A methionine at the far end of a mostly helical stretch marks this binding site on a DUF2790 domain-containing protein from Pseudomonas. Side chains from two loops of the starting nanobody converge on it. Every structure and every effect on binding described here comes from calculation, not experiment.

Target: MRYALIAMAFALSGATQAANLKLNGEYGCEDQGTQQSRHVLMQNIVSDNPHYVAQRAEMRESLVNLSTYMCKPLTGEFKVMKRQGVYTQVKTGAGPMWVTE

Starting nanobody: QVKLQESGGGLVQPGESLTLSCAVSVRNAEIDIMGWYRQAPGKQREMVASITSNGSAKYLDSVKGRFTVSRDNTKNTVKLQMNSLKPEDTAIYYCNAFAGLDDIVLQYWGQGTQVTVSS

Here is the predicted structure of the unmutated complex.
Amino acid sequence: MRYALIAMAFALSGATQAANLKLNGEYGCEDQGTQQSRHVLMQNIVSDNPHYVAQRAEMRESLVNLSTYMCKPLTGEFKVMKRQGVYTQVKTGAGPMWVTE
Amino acid sequence: QVKLQESGGGLVQPGESLTLSCAVSVRNAEIDIMGWYRQAPGKQREMVASITSNGSAKYLDSVKGRFTVSRDNTKNTVKLQMNSLKPEDTAIYYCNAFAGLDDIVLQYWGQGTQVTVSS
């Protein structure tokens, strides 16, 4: 909760100084919910919890499939539009996209 | 458990239309993306159309303008309206959904429904 306040875009709304985010292949997704699904998959794939280890292959396939058709890799500098928690929306030539920082 | 059941496949002539439907049964899970993939004999499975819970849709280039994906979030149903069907659309069509269950997000697949467009 306390660090959710640091990550909450509320404190950053209107304070965005033409901030750019430099990306080197990170996936951007049009919907925040899609990037949330990606983030959960990425966290669970590296976990040592036996429950997640048993399903790691299926999670990797799900991550690859989700990233491939619902998201795209972003490389370059992109203007930050807003932030919510660990998710950052950036402006791209294909429209706004959410990344995880 | 997450269970997907497709319906609406069949044999049609070129230029005709079909509507595919898929009902997704879940308990205690959030469904993110629902969609349709297809696999023709000797080819790899490919995404045809997918739609997010917010209604944002993506399509395979070769079906844009002919196919429309839609979903009903109350019924957890995804539909694919297929217009102006061509022989190259012949394939098994699979319903696909991304759902979070017990803190695990995975994709889930239906058993598939055959669509055949006669040449």

Numbering runs sequentially along each chain. Swaps are always in the nanobody, and the partners they touch belong to the target. Nanobody CDR2 faces target E30, D31 and the methionine, M70, while CDR3 lies along the helices. Each candidate is compared with the baseline, the best design so far.

We begin with T52N/Q107F. In CDR2, T52 hydrogen-bonds to target D31. In CDR3, Q107 lies against S62 and N65 and hydrogen-bonds to both, using its backbone for S62. The pair is predicted to be severely damaging. No reliable pose emerges, so neither swap can be singled out.

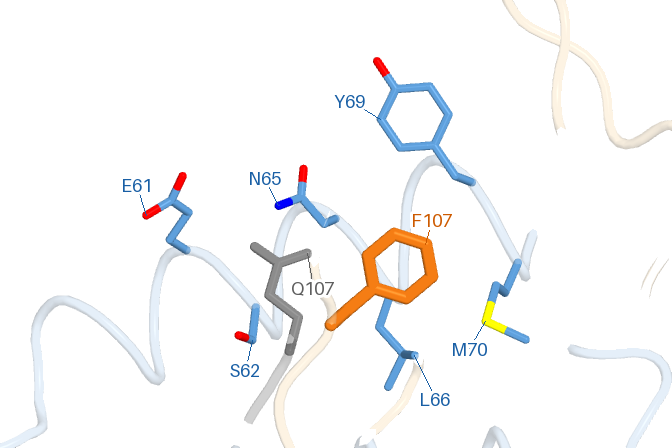
Q107F near target S62, N65 and L66, with the old side chain in gray, the new one in orange and target residues in blue. Only one of the repeated predictions is pictured each time, with dashes for its possible hydrogen bonds; only those that persist from model to model count as bonds in the text.

T52S/L106F changes the same threonine, along with a CDR3 leucine resting on target E58 and M59. Predicted affinity decreases sharply, again without a dependable pose. Serine keeps the hydroxyl but lacks the methyl group, so threonine's shape may matter, although the bulkier phenylalanine could equally be responsible.

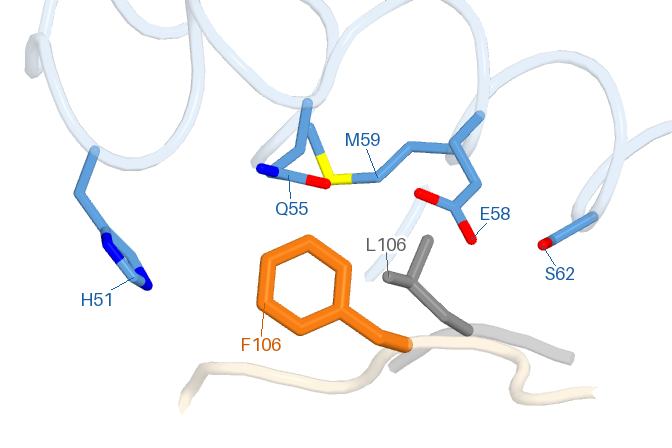
L106F with target Q55, E58 and M59.

F98L/I104V trims two hydrophobic CDR3 residues. F98 touches target S62, N65 and L66, and I104 touches H51, Y52 and M59. The calculation favors this candidate, which becomes the baseline. L98 retains only L66, while V104 keeps all of isoleucine's partners. Smaller side chains may let the loop settle more comfortably, though the contacts do not explain the gain.

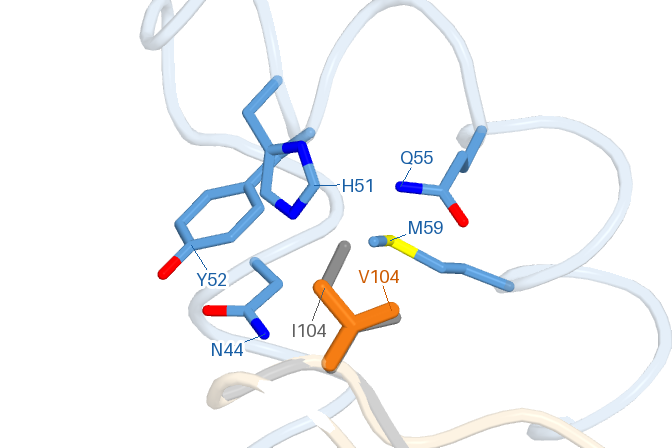
I104V with target H51, Y52 and M59.

In K58R/Q107F, the glutamine beside target S62 and N65 changes together with CDR2 K58, which forms a salt bridge with E30 and leans on M70. Predicted affinity is essentially unchanged, and the baseline stands. R58 keeps both interactions and hydrogen-bonds to the backbone of Y69. F107 keeps the backbone bond to S62 and reaches L66, while nanobody Y37 gains a hydrogen bond to N65. Added contacts need not bring a net benefit.

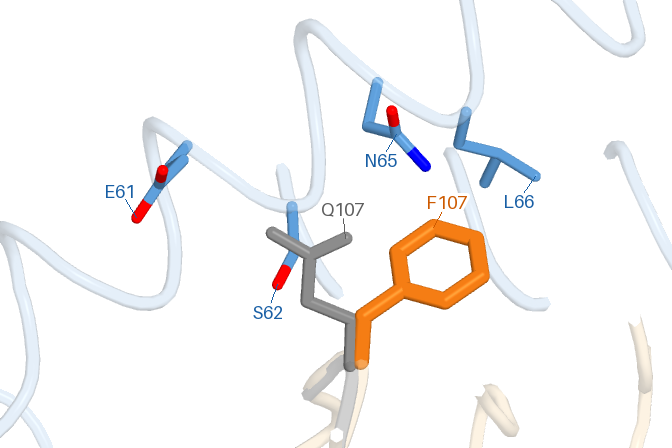
Q107F beside target S62, N65 and L66.

N54F/D103Y puts aromatic rings in place of CDR2 N54, which touches target D31, and CDR3 D103, whose backbone bonds to N44. By the model, this candidate is less likely to bind. The rings find no new partners, and nanobody V104 loses H51, suggesting that the extra bulk disturbs the loop without adding useful packing.

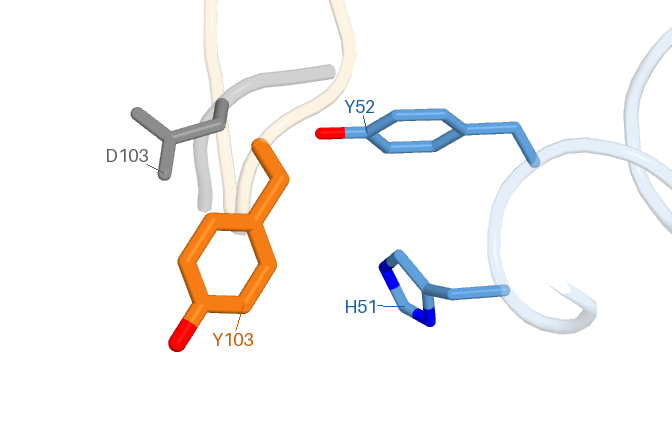
D103Y with target H51 and Y52.

S50T/N54Q slightly enlarges two CDR2 residues, S50 against target M70 and N54 against D31. The calculation disfavors it. Both replacements keep their partners and nanobody Y37 gains its bond to N65, so the contacts leave the decline unexplained.

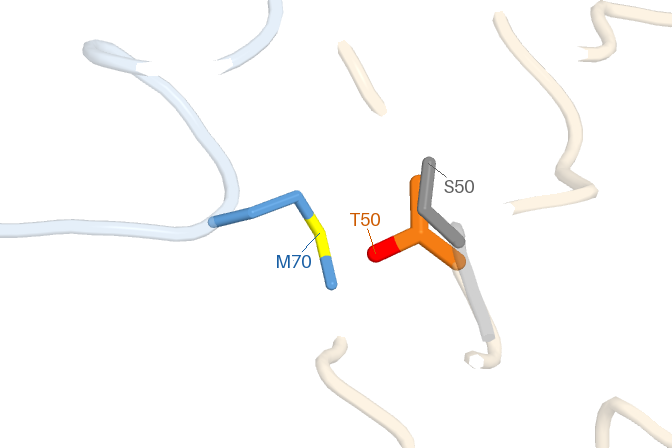
S50T next to target M70.

D102S/D103I removes two negative charges from CDR3, where D102 grazes target H51 and D103 makes its backbone bond to N44. Predicted affinity decreases. S102 has no lasting partner, and I103 trades the N44 bond for packing on target Y52. Nanobody V104 also loses H51 and Q107 stops packing on N65, so the loop probably sits less well.

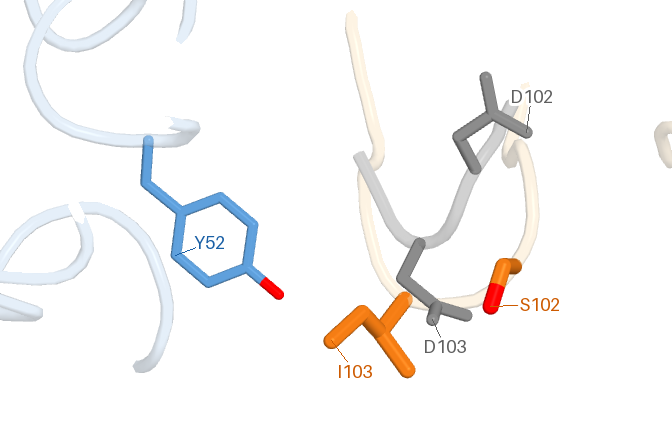
D102S/D103I near target Y52.

S56R/Q107F pairs the swap beside target S62 and N65 with one at CDR2 S56, which in this baseline hydrogen-bonds to D31. The combination is predicted to be advantageous and is carried forward. R56 lies against E30 and D31 and forms a salt bridge with D31. F107 again reaches L66, and nanobody Y37 again bonds to N65. Since Q107F made no net difference alongside K58R, the new positive charge at this acidic loop is a plausible source of the gain, though neither swap is tested alone.

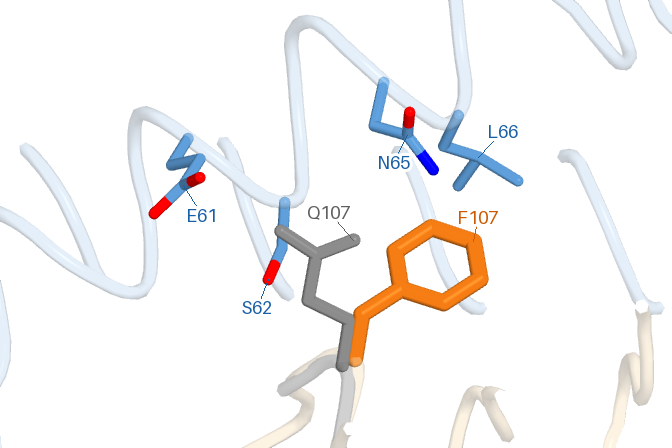
Q107F among target E61, S62, N65 and L66.

S50A/L98I removes a hydroxyl next to target M70 and reshapes the leucine touching L66. Predicted affinity falls steeply, and the model finds no convincing placement. Isoleucine branches closer to the backbone than leucine and may fit poorly here, but the lost hydroxyl could also matter.

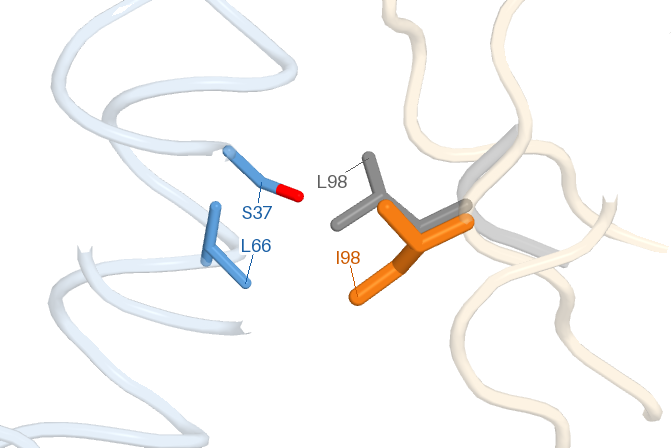
L98I with target S37 and L66.

V105L/L106R alters neighbors in CDR3: V105 sits on target V40 and L41, and L106 on E58 and M59. Predicted affinity increases, making this the new baseline. L105 extends to target S37. R106 gives up M59 but stays against E58 and hydrogen-bonds to Q55. Nanobody V104 now touches Q55 too, while D103 loses its bond to N44. Leucine seems to fill the hydrophobic patch more fully, and arginine suits the polar, acidic surface nearby.

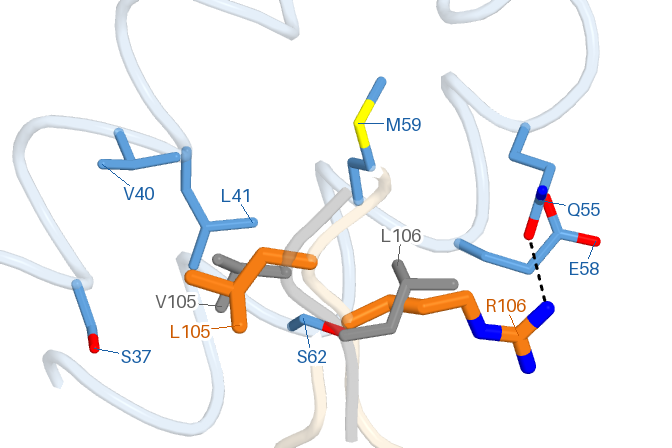
V105L/L106R with target S37, V40, L41, Q55 and E58.

K58R/L98V revisits the lysine on target E30 and M70 and shortens the leucine on L66. The calculation strongly disfavors it. The pose shifts: R58 keeps E30 but loses M70, V98 has no steady partner, and framework residues Y37 and M47 let go of N65 and Y69, respectively. New contacts elsewhere do not compensate. Because K58R appeared in a tolerated pair, the likelier cause is a valine too short to reach L66.

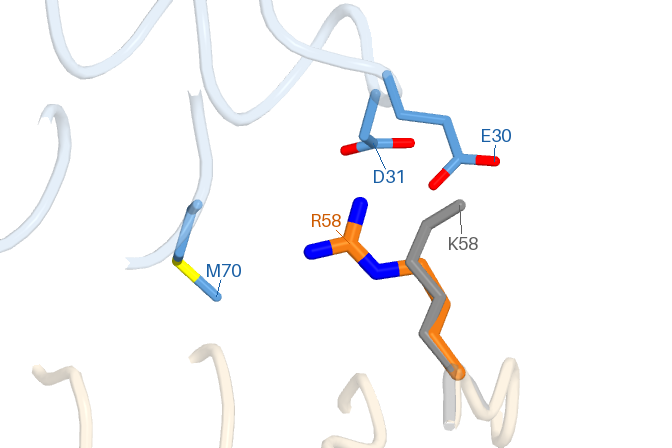
K58R with target E30, D31 and M70, the old binder laid onto the new pose.

T52Y/F107H replaces the threonine bonded to target D31 and the phenylalanine lying on S62, N65 and L66. This candidate is far less likely to bind, by the model, and yields no trustworthy pose. Tyrosine may crowd the D31 loop, and histidine is a more polar neighbor for L66. Every replacement of T52 has accompanied such a loss, though always with a second swap.

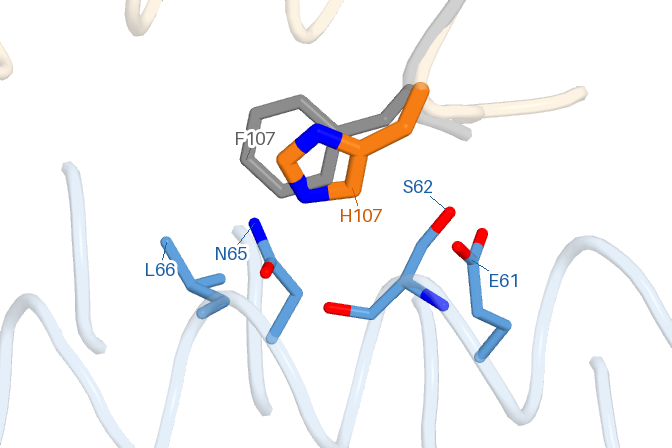
F107H with target S62, N65 and L66, the variant laid onto the earlier design's pose.

R56Y/D103Y changes the arginine, now salt-bridged to both target E30 and D31, and an aspartate that only brushes N44 and Y52. The pair is predicted to be tolerated, without displacing the baseline. Y56 hydrogen-bonds to E30 and packs on M70, perhaps offsetting the lost salt bridges and the lost bond from nanobody T52 to D31. Y103 stays peripheral.

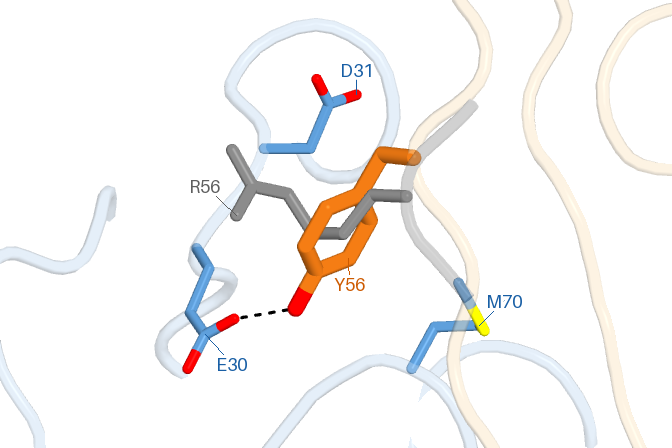
R56Y with target E30, D31 and M70.

F107L/Y108K removes adjacent CDR3 rings, F107 on target S62, N65 and L66, and Y108 in faint contact with Q55. The predicted damage is large, with no reliable complex to inspect. Leucine may cover the helix less well, or Y108 may help support the loop itself.

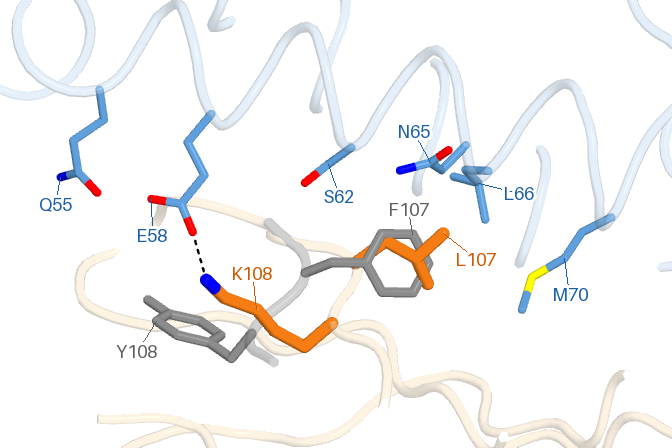
F107L/Y108K with target Q55, S62, N65 and L66.

N54Y/F107T changes that phenylalanine again, plus N54, now only skimming target D31. Predicted affinity decreases greatly. Y54 finds no stable partner. T107 bonds to S62 but no longer reaches N65 or L66. Nanobody W109 gains a bond to E61, but Y37 loses its bond to N65 and S50 leaves M70. Threonine is probably too short for a space that glutamine and phenylalanine both span.

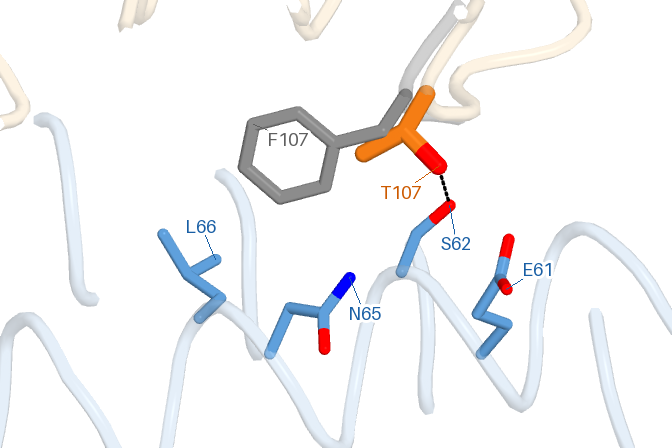
F107T with target S62, N65 and L66.

L98H/V104E brings polar groups to L98, on target L66, and V104, nestled among H51, Y52, Q55 and M59. The calculation heavily disfavors the pair and offers no credible pose. Burying a charge or a polar ring against largely hydrophobic partners is costly, which could account for the result.

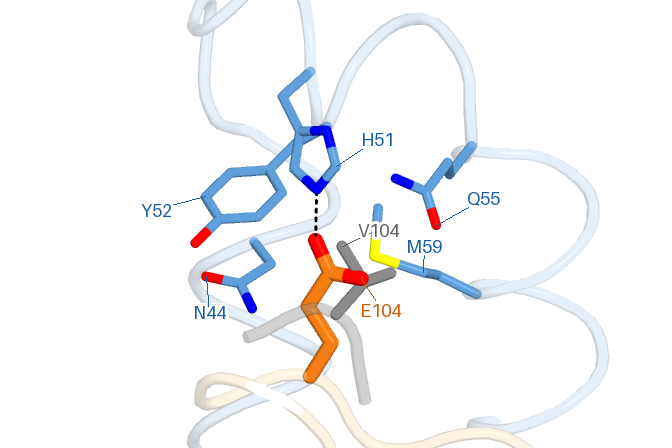
V104E with target H51, Y52, Q55 and M59.

R56Y/R106H replaces the arginine bridging target E30 and D31 and the one contacting Q55 and E58. By the model, binding becomes much less likely. Y56 behaves as before, and nanobody T52 again loses its bond to D31. H106 keeps the Q55 bond and touches E58 and M59. R56Y was tolerated with D103Y, so suspicion falls on losing the charge near E58, or on losing both charges together.

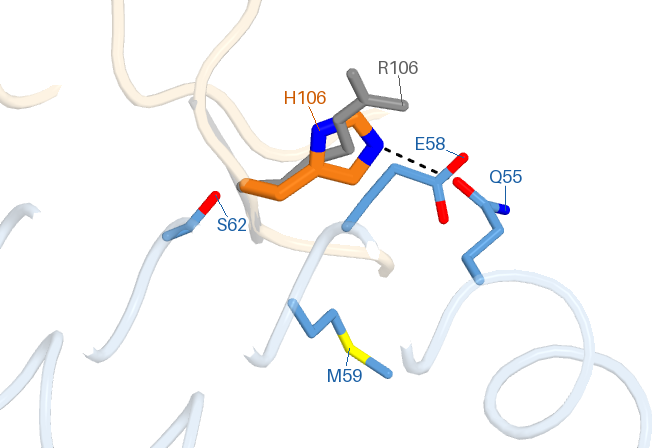
R106H with target Q55, E58 and M59.

The best design overall carries S56R/F98L/I104V/V105L/L106R/Q107F. The calculation favors it over the start by a wide margin and models its interface with confidence.

Final nanobody: QVKLQESGGGLVQPGESLTLSCAVSVRNAEIDIMGWYRQAPGKQREMVASITSNGRAKYLDSVKGRFTVSRDNTKNTVKLQMNSLKPEDTAIYYCNALAGLDDVLRFYWGQGTQVTVSS

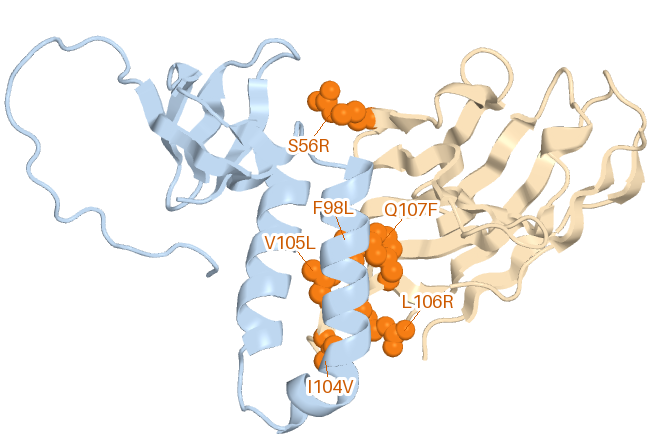
The whole final complex, with the target in pale blue, the nanobody in pale orange and the changed side chains as orange spheres.

For this target, the predictions favor a hydrophobic CDR3 along the helices: leucine at 98 on target L66, valine at 104 among H51, Y52 and M59, leucine at 105 on V40 and L41, and phenylalanine at 107 across S62, N65 and L66. They favor positive charges facing the target's acids, with nanobody R106 near E58 and R56 and K58 at the E30 and D31 loop, although tyrosine at 56 can be tolerated. Nanobody S50 on M70, T52 on D31, and framework Y37 and M47 on Y69 appear worth preserving.

With the caution that every swap comes in a pair, the predictions argue against replacing T52, enlarging 54, branching close to the backbone at 98, polar groups at 98 or 104, and shrinking the side chain at 107.